# Mutating a nanobody against an Hsp20/alpha crystallin protein

The target is an Hsp20/alpha crystallin family protein from Actinomycetota, possibly a single domain of it.

Target sequence: MMERKRSGNQDSLQRMRQEADRLLLELTGADRVLRQASPVFRPHADVYFSKAANAMIVRMDLAGIDPTHIQLEAKERVLRVRGERHDPERADKVYQQMEIDYGYFERVITLPAVIEPAKAEARYENGFLEIMLPLPAPTGSRTIPVNVKESPGQAGGGADKGVAGPASSKGGEQ

Starting nanobody: EVQLVESGGGVVQPGGSLRLSCVASRIISGKFYMAWYRQTPGNQRDWLATISSDGDTRYADSVKGRFTVSRDNAKNTVYLQMNSLRPEDTALYYCRDLLFDYWGQGTLVTVSS

This is the structural model for those sequences.
């Protein structure tokens, strides 16, 4: 339980010590990292693997967000989601209780598996953002032709092989 | 909301063919991953095939070579072409939107002589 009972007129000596600590952080350059960590709320997210899709799926609770302003960046093991939840017409409100987080948000999610970022897709519905992150196709998942001596007509493979192979190799199951 | 409606089920003789359709409501914007499942009484739903938004396909070993999944994005429709049907393929067939876990109500396929 966080202590929130401190008054605004706390001990003047305590304030002086806090000010000195802040100045020390600024002098050492550590404050630059802390200042870049502006107040950013962190939406809740689930991460799971879909066997049917062969994909990681991220489901994020983003109620009240304009999905056209969500920024998604994906790398092989990392997903970053950024955006902003606006408090509309704030000047017309006198809050009696305010528990919903507004402002900029960011989540950086490290995935437990390597994904293929170029195939990532997202959909926003019912206040949830769901992101499909397919796993890459396995290397070497292809049909290997067997060449047999003295088997004319089977050498080189016909056009029929292209029709049967491409679809299954694209969908590679492991 | 999003609704998935399967059709094309029916009675067919062994060795026959059927083509199932799954129509998604027009509320689904953009591309989507779709899968086909089947269920026999007293058993869990079995995954059969998946088609990605880009048209990549994956199949369960039990149906590979006999079933083909395809899509028509203009009609928000996914198809399952079932060939060389066997009595063991008798089941209730479902489509599923994999991203938000929407399911259709199912269409019955019966393979009997």
């Amino acid at each position: 339980m966080m202590e929130r009972k401190r008054s605004g007129n706390q001990d003047s000596l305590q304030r002086m010590r806090q000010e000195a600590d802040r100045l020390l952080l600024e002098l050492t350059g550590a404050d630059r990292v802390l200042r870049q960590a502006s107040p950013v709320f962190r939406p809740h997210a689930d991460v799971y693997f879909s066997k049917a899709a062969n994909a990681m799926i991220v489901r994020m609770d983003l109620a009240g967000i304009d999905p056209t302003h969500i920024q998604l960046e994906a790398k092989e093991r990392v997903l970053r989601v950024r955006g902003e939840r606006h408090d509309p017409e704030r000047a017309d409100k006198v809050y009696q209780q305010m528990e919903i987080d507004y402002g900029y948000f960011e989540r950086v999610i490290t995935l437990p598996a390597v994904i293929e970022p170029a195939k990532a897709e997202a959909r926003y519905e019912n206040g949830f953002l769901e992101i499909m992150l397919p796993l890459p196709a396995p290397t070497g998942s292809r049909t290997i032709p067997v060449n047999v001596k003295e088997s004319p007509g089977q050498a080189g493979g016909g056009a029929d092989k292209g029709v049967a192979g491409p679809a299954s190799s694209k969908g590679g199951e492991q | 909301e999003v609704q998935l409606v399967e059709s094309g089920g029916g009675v067919v003789q062994p060795g026959g063919s059927l083509r199932l359709s799954c129509v998604a409501s027009r509320i689904i914007s953009g591309k989507f991953y779709m899968a086909w499942y089947r269920q026999t009484p007293g058993n869990q739903r079995d995954w059969l095939a998946t088609i990605s938004s880009d048209g990549d396909t994956r199949y369960a070993d039990s149906v590979k070579g006999r079933f083909t999944v395809s899509r028509d994005n203009a009609k928000n429709t996914v198809y399952l072409q079932m060939n060389s049907l066997r009595p063991e393929d008798t089941a209730l067939y479902y489509c599923r939107d994999l991203l938000f876990d929407y399911w259709g109500q199912g269409t019955l396929v019966t393979v009997s002589s």

Nanobody numbering is sequential along the chain. All structures are computed, and each effect on binding is a call based on the modelled interface rather than a measurement.

The starting design spans a short target helix and neighbouring strands. Binder W47, T50, R58 and L98 gather around the helix at target K51–A53, while Y33 lies against target A53 and M132. In CDR3, L99 and F100 cover the strands around target R123 and E130, D97 forms a salt bridge with R123, and Y102 hydrogen-bonds to E125. CDR2 faces target K119 and E121.

## 1. F100Y/Y102L

F100Y/Y102L in the binder is expected to lower affinity sharply. In the starting design, F100 rests against target R123, Y124, E125, F128 and E130, and Y102 hydrogen-bonds to E125. Leucine cannot make that side-chain bond, but the mutant has no reliable pose, so the contacts cannot show which mutation is responsible.

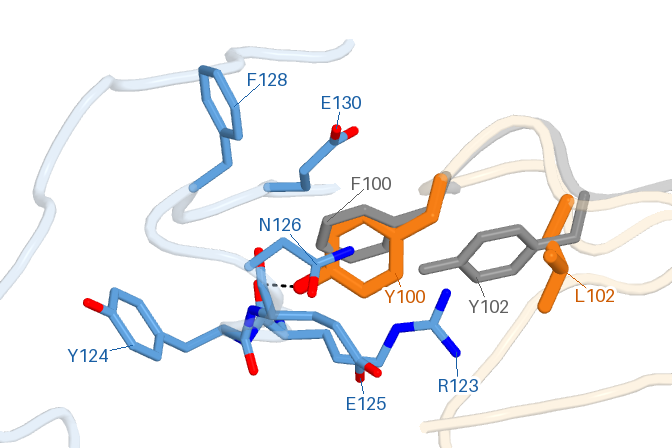
F100Y/Y102L near target R123, E125, F128 and E130, with old side chains gray, new ones orange and target residues blue. Each close-up shows one of several predicted models, with close polar atoms joined by dashes; the discussion ignores those that don't recur across predictions.

## 2. I28F/F32T/Y33D/L99V

I28F/F32T/Y33D/L99V severely impairs predicted binding. I28 and F32 only graze target R123, but Y33 covers A53 and M132, and L99 touches I57, R123, E130 and M132. Shrinking both side chains over M132 could be costly, although the mutant's placement is too uncertain to tell.

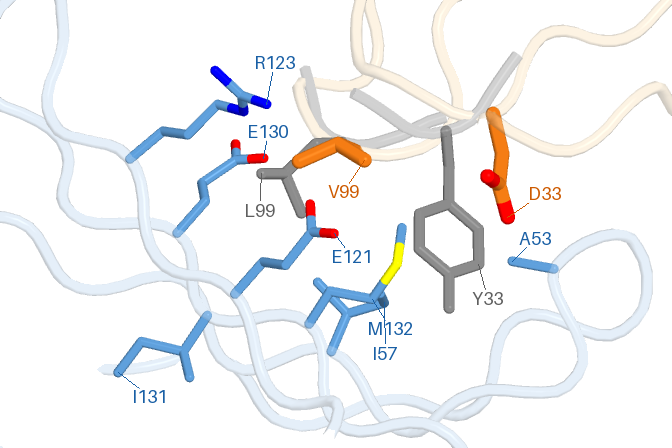
L99V and Y33D with target A53, I57, R123 and M132.

## 3. K31Y/L99N

Tried K31Y/L99N; binding drops steeply, per model. Y31 settles against target E121 and R123, which lysine only brushes, and binder R26 gains a salt bridge to E125. N99 hydrogen-bonds to target E130 but gives up leucine's contacts with I57 and M132. Lost hydrophobic cover is a plausible cause, though neither mutation is tested alone.

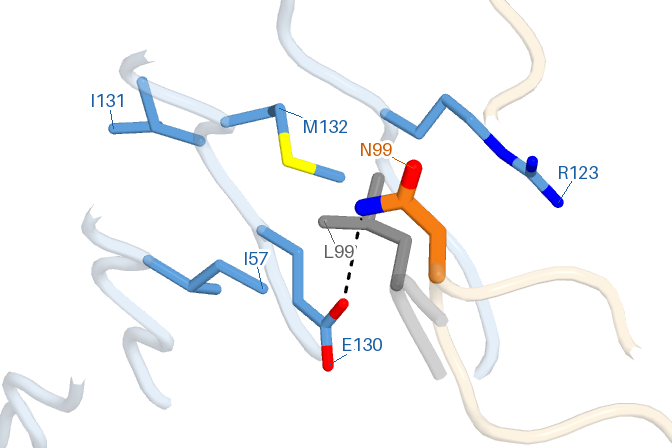
L99N with target I57, R123, E130 and M132.

## 4. I28T

Once I28T is in the sequence, predicted affinity is higher. This CDR1 isoleucine only skims target R123, and the smaller, more polar threonine makes no lasting contact, so the contacts do not explain the gain. I28T is carried forward as the working design.

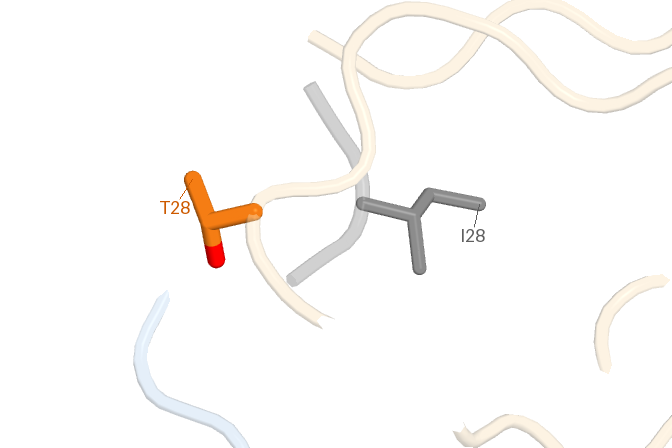
I28T, with the old binder laid onto the new pose and no target residue close enough to draw.

## 5. R58D

With R58D in place, modelled binding falls. In CDR2, R58 hydrogen-bonds to the backbone of target K51 and A52 and leans on N54. Aspartate loses all of this, presumably because it is short and cannot donate hydrogen bonds to backbone carbonyls. The working design keeps R58.

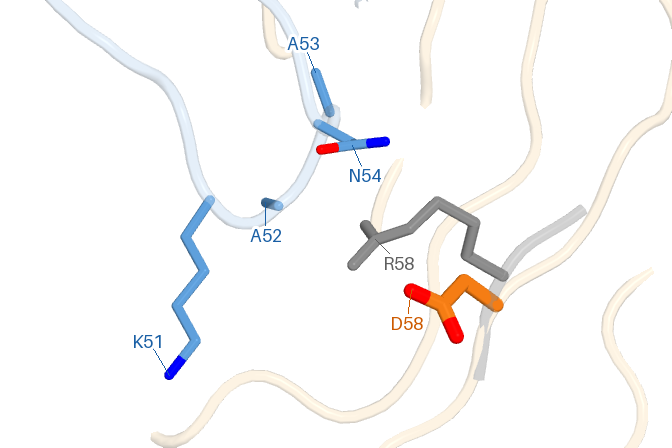
R58D beside target K51, A52, A53 and N54.

## 6. L98N

L98N is expected to weaken binding greatly. L98 sits against target A52 and A53, whereas asparagine makes only glancing contacts with these and with Y48, S50, I57 and M132. A polar amide seems a poor partner for the alanine methyl groups.

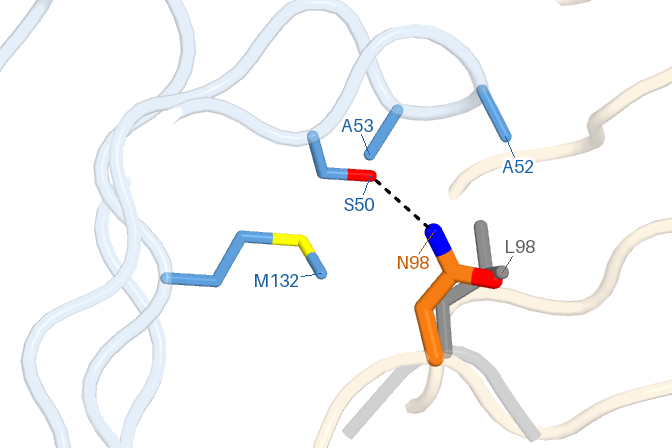
L98N with target S50, A52, A53 and M132.

## 7. L98H

L98H also badly impairs computed binding. Histidine keeps the contacts with target A52 and A53, reaches M132 and hydrogen-bonds to S50. Nearby, binder Y33 gains target E121 and P134, while L99 loses I57. The extra contacts do not pay off, perhaps because the polar ring fits less well than leucine and shifts its neighbours. L98 stays.

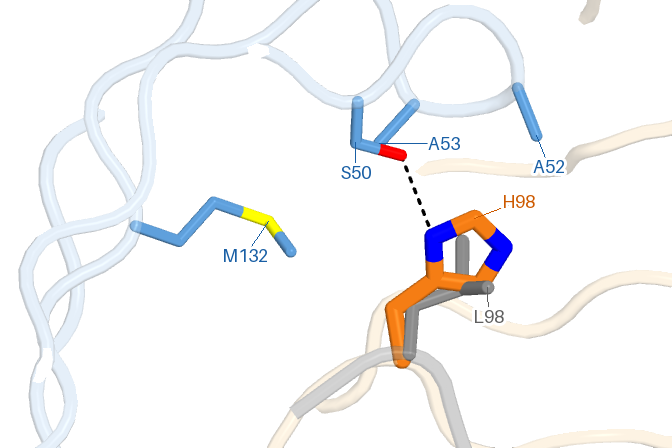
L98H with target S50, A52, A53 and M132.

## 8. S53P/D56E

Tried S53P/D56E; binding declines, per model. E56 preserves the salt bridge that D56 makes with target K119. Proline, lacking both a hydroxyl and a backbone NH, loses the hydrogen bond from S53 to target E121. That makes it the likelier cause, and a simultaneous easing of the like-charge approach between binder D54 and E121 does not compensate.

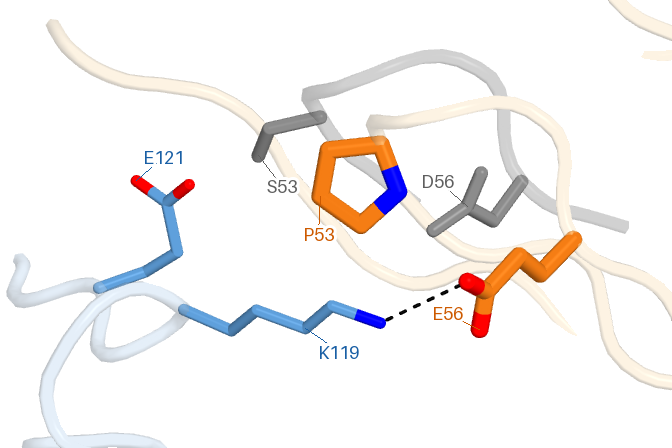
D56E and S53P with target K119 and E121.

## 9. F100L/D101P

Once F100L/D101P is in the sequence, predicted affinity is much lower. Leucine only grazes target R123, E125 and E130, losing the ring's broad contact and the backbone hydrogen bond to E130. P101 gives up a faint contact with target Y48. The missing ring may account for the drop, but proline could also distort CDR3.

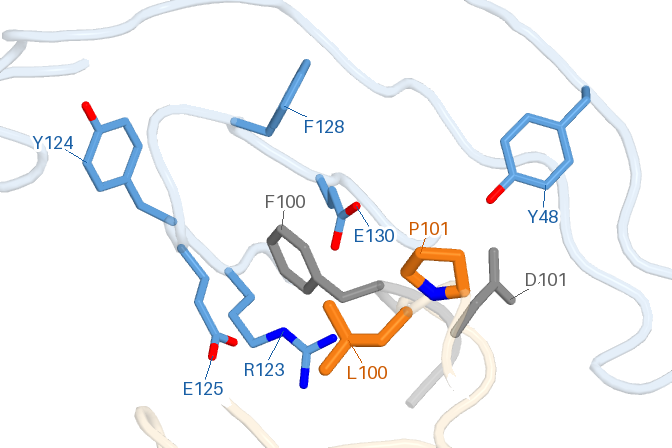
F100L/D101P with target Y48, R123, E125, F128 and E130.

## 10. F32L/M34I/S53G/L99F

With F32L/M34I/S53G/L99F in place, modelled binding rises. F99 retains leucine's contacts with target R123, E130 and M132 and trades I57 for E121 and A122, suggesting that a flat ring suits this strand surface. G53 hydrogen-bonds to target E121 through its backbone, and binder Y33 now touches E121 too. Position 32 still only brushes R123, and position 34 stays out of contact. No single mutation can take the credit, and all four join I28T in the working design.

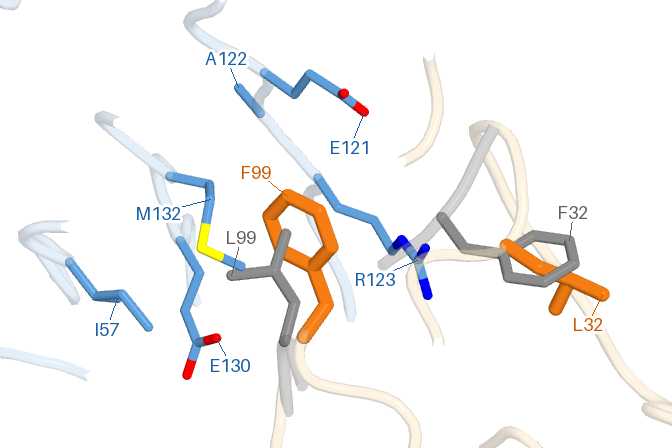
L99F and F32L with target I57, E121, A122, R123 and M132.

## 11. L32F/Y33S

L32F/Y33S is expected to reduce affinity. Restoring F32 leaves the faint contact with target R123 as it is. S33 still touches target M132 but replaces the ring's packing against E121 with a hydrogen bond. The smaller side chain probably covers this patch less well, though the reversion may contribute.

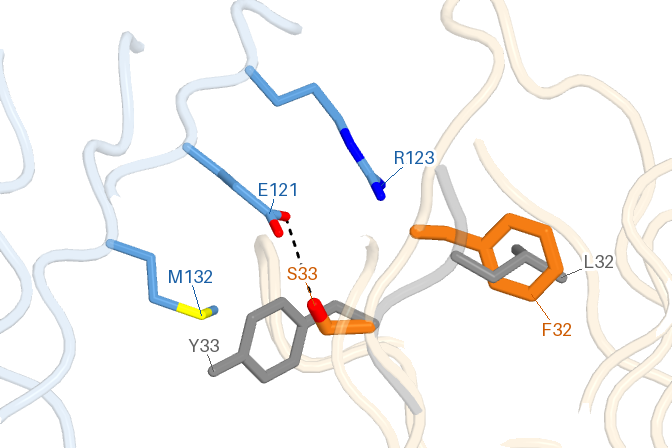
Y33S and L32F with target E121, R123 and M132, the old binder laid onto the new pose.

## 12. S52N/L98D

S52N/L98D greatly weakens predicted binding. Binder position 52 loses its light touch on target E121, and neighbouring G53 loses its backbone bond to that residue. D98 gives up leucine's close fit against target A52 and A53 and faintly contacts the acidic E130. This agrees with the other polar replacements of L98, although S52N may share the blame.

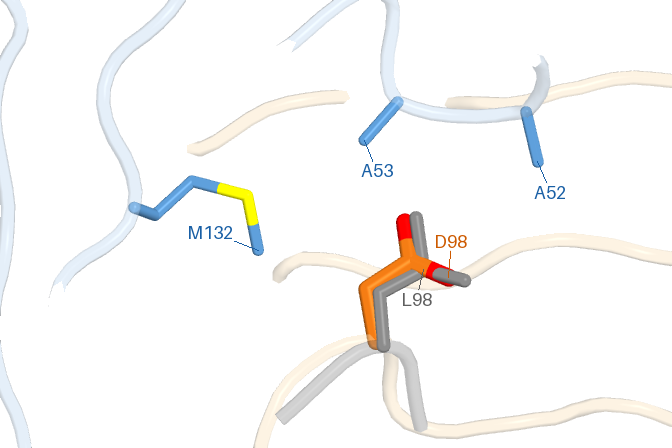
L98D with target A52, A53 and M132.

## 13. S29E/D54R

Tried S29E/D54R; binding improves, per model. D54 holds a negative charge close to target E121. Arginine removes that repulsion, lies along K119 and E121, and hydrogen-bonds to the backbone of A118, while its own backbone bonds to E121. E29 loses the backbone bond that S29 makes with target R123. The contacts point to D54R, but it is not isolated, and both mutations enter the working design.

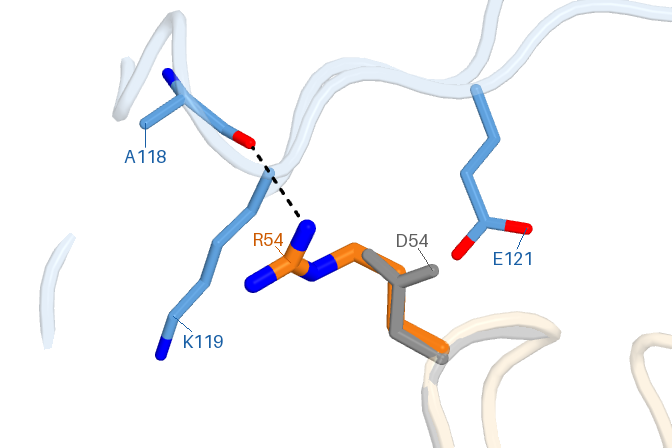
D54R with target A118, K119 and E121.

## 14. Y33K

Once Y33K is in the sequence, computed affinity is far lower. Lysine forms a salt bridge with target E121 and still touches M132, but loses A53. Backbone hydrogen bonds also disappear, from binder K31 to R123 and from G53 and R54 to E121. The tyrosine ring may help seat both loops against the strand, and it stays.

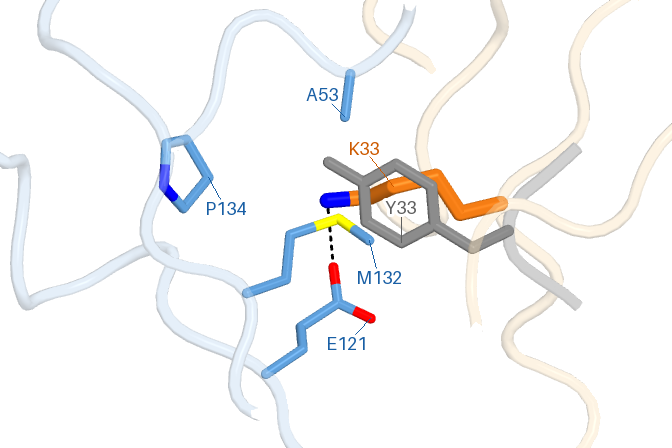
Y33K with target A53, E121, M132 and P134.

## 15. G53R

With G53R in place, predicted binding falls. Arginine lies against target E121 and forms a salt bridge, replacing glycine's backbone bond. Meanwhile binder R54 loses its hydrogen bonds to A118 and E121, and K31 loses its bond to R123. A bulky side chain here probably keeps CDR2 from nestling against the strand, so G53 is retained.

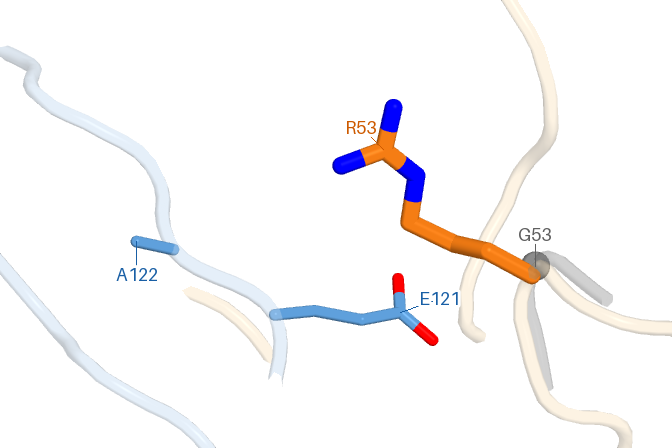
G53R with target E121 and A122, the old binder laid onto the new pose.

## What this target wants from a binder

The best design is mutant 13, carrying I28T/S29E/F32L/M34I/S53G/D54R/L99F. It is predicted to bind far better than the start, with a confidently modelled interface.

Final sequence: EVQLVESGGGVVQPGGSLRLSCVASRITEGKLYIAWYRQTPGNQRDWLATISGRGDTRYADSVKGRFTVSRDNAKNTVYLQMNSLRPEDTALYYCRDLFFDYWGQGTLVTVSS

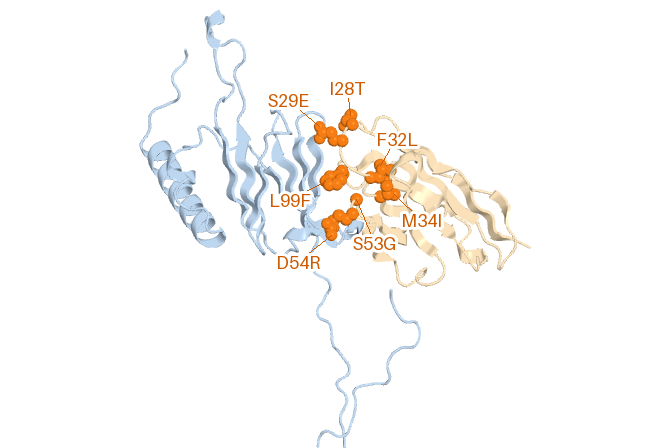
The final complex, with the target pale blue, the binder pale orange and side chains that differ from the start as orange spheres.

The predictions favor hydrophobic and aromatic side chains at the centre: binder L98 against target A52 and A53, Y33 across A53, E121 and M132, and F99 and F100 over the strands around R123 and E130. Single mutations support L98 and Y33, while the evidence for the phenylalanines comes from combined changes.

Around this centre, the models favor side chains that can bond to the target backbone, with binder R58 reaching K51 and A52, and R54 reaching A118. A small residue at binder position 53 appears to let the loop backbone bond to E121. Binder W47 and T50 against A52, D97 paired with R123, and Y102 bonded to E125 persist in the final design, though none is varied alone.

The predictions argue against polar replacements for L98, smaller side chains in place of the central rings, and acidic residues at binder position 58 or, more tentatively, 54. They also argue against pursuing a salt bridge for its own sake: K33 and R53 each pair with target E121, yet both cost backbone hydrogen bonds and lower predicted affinity.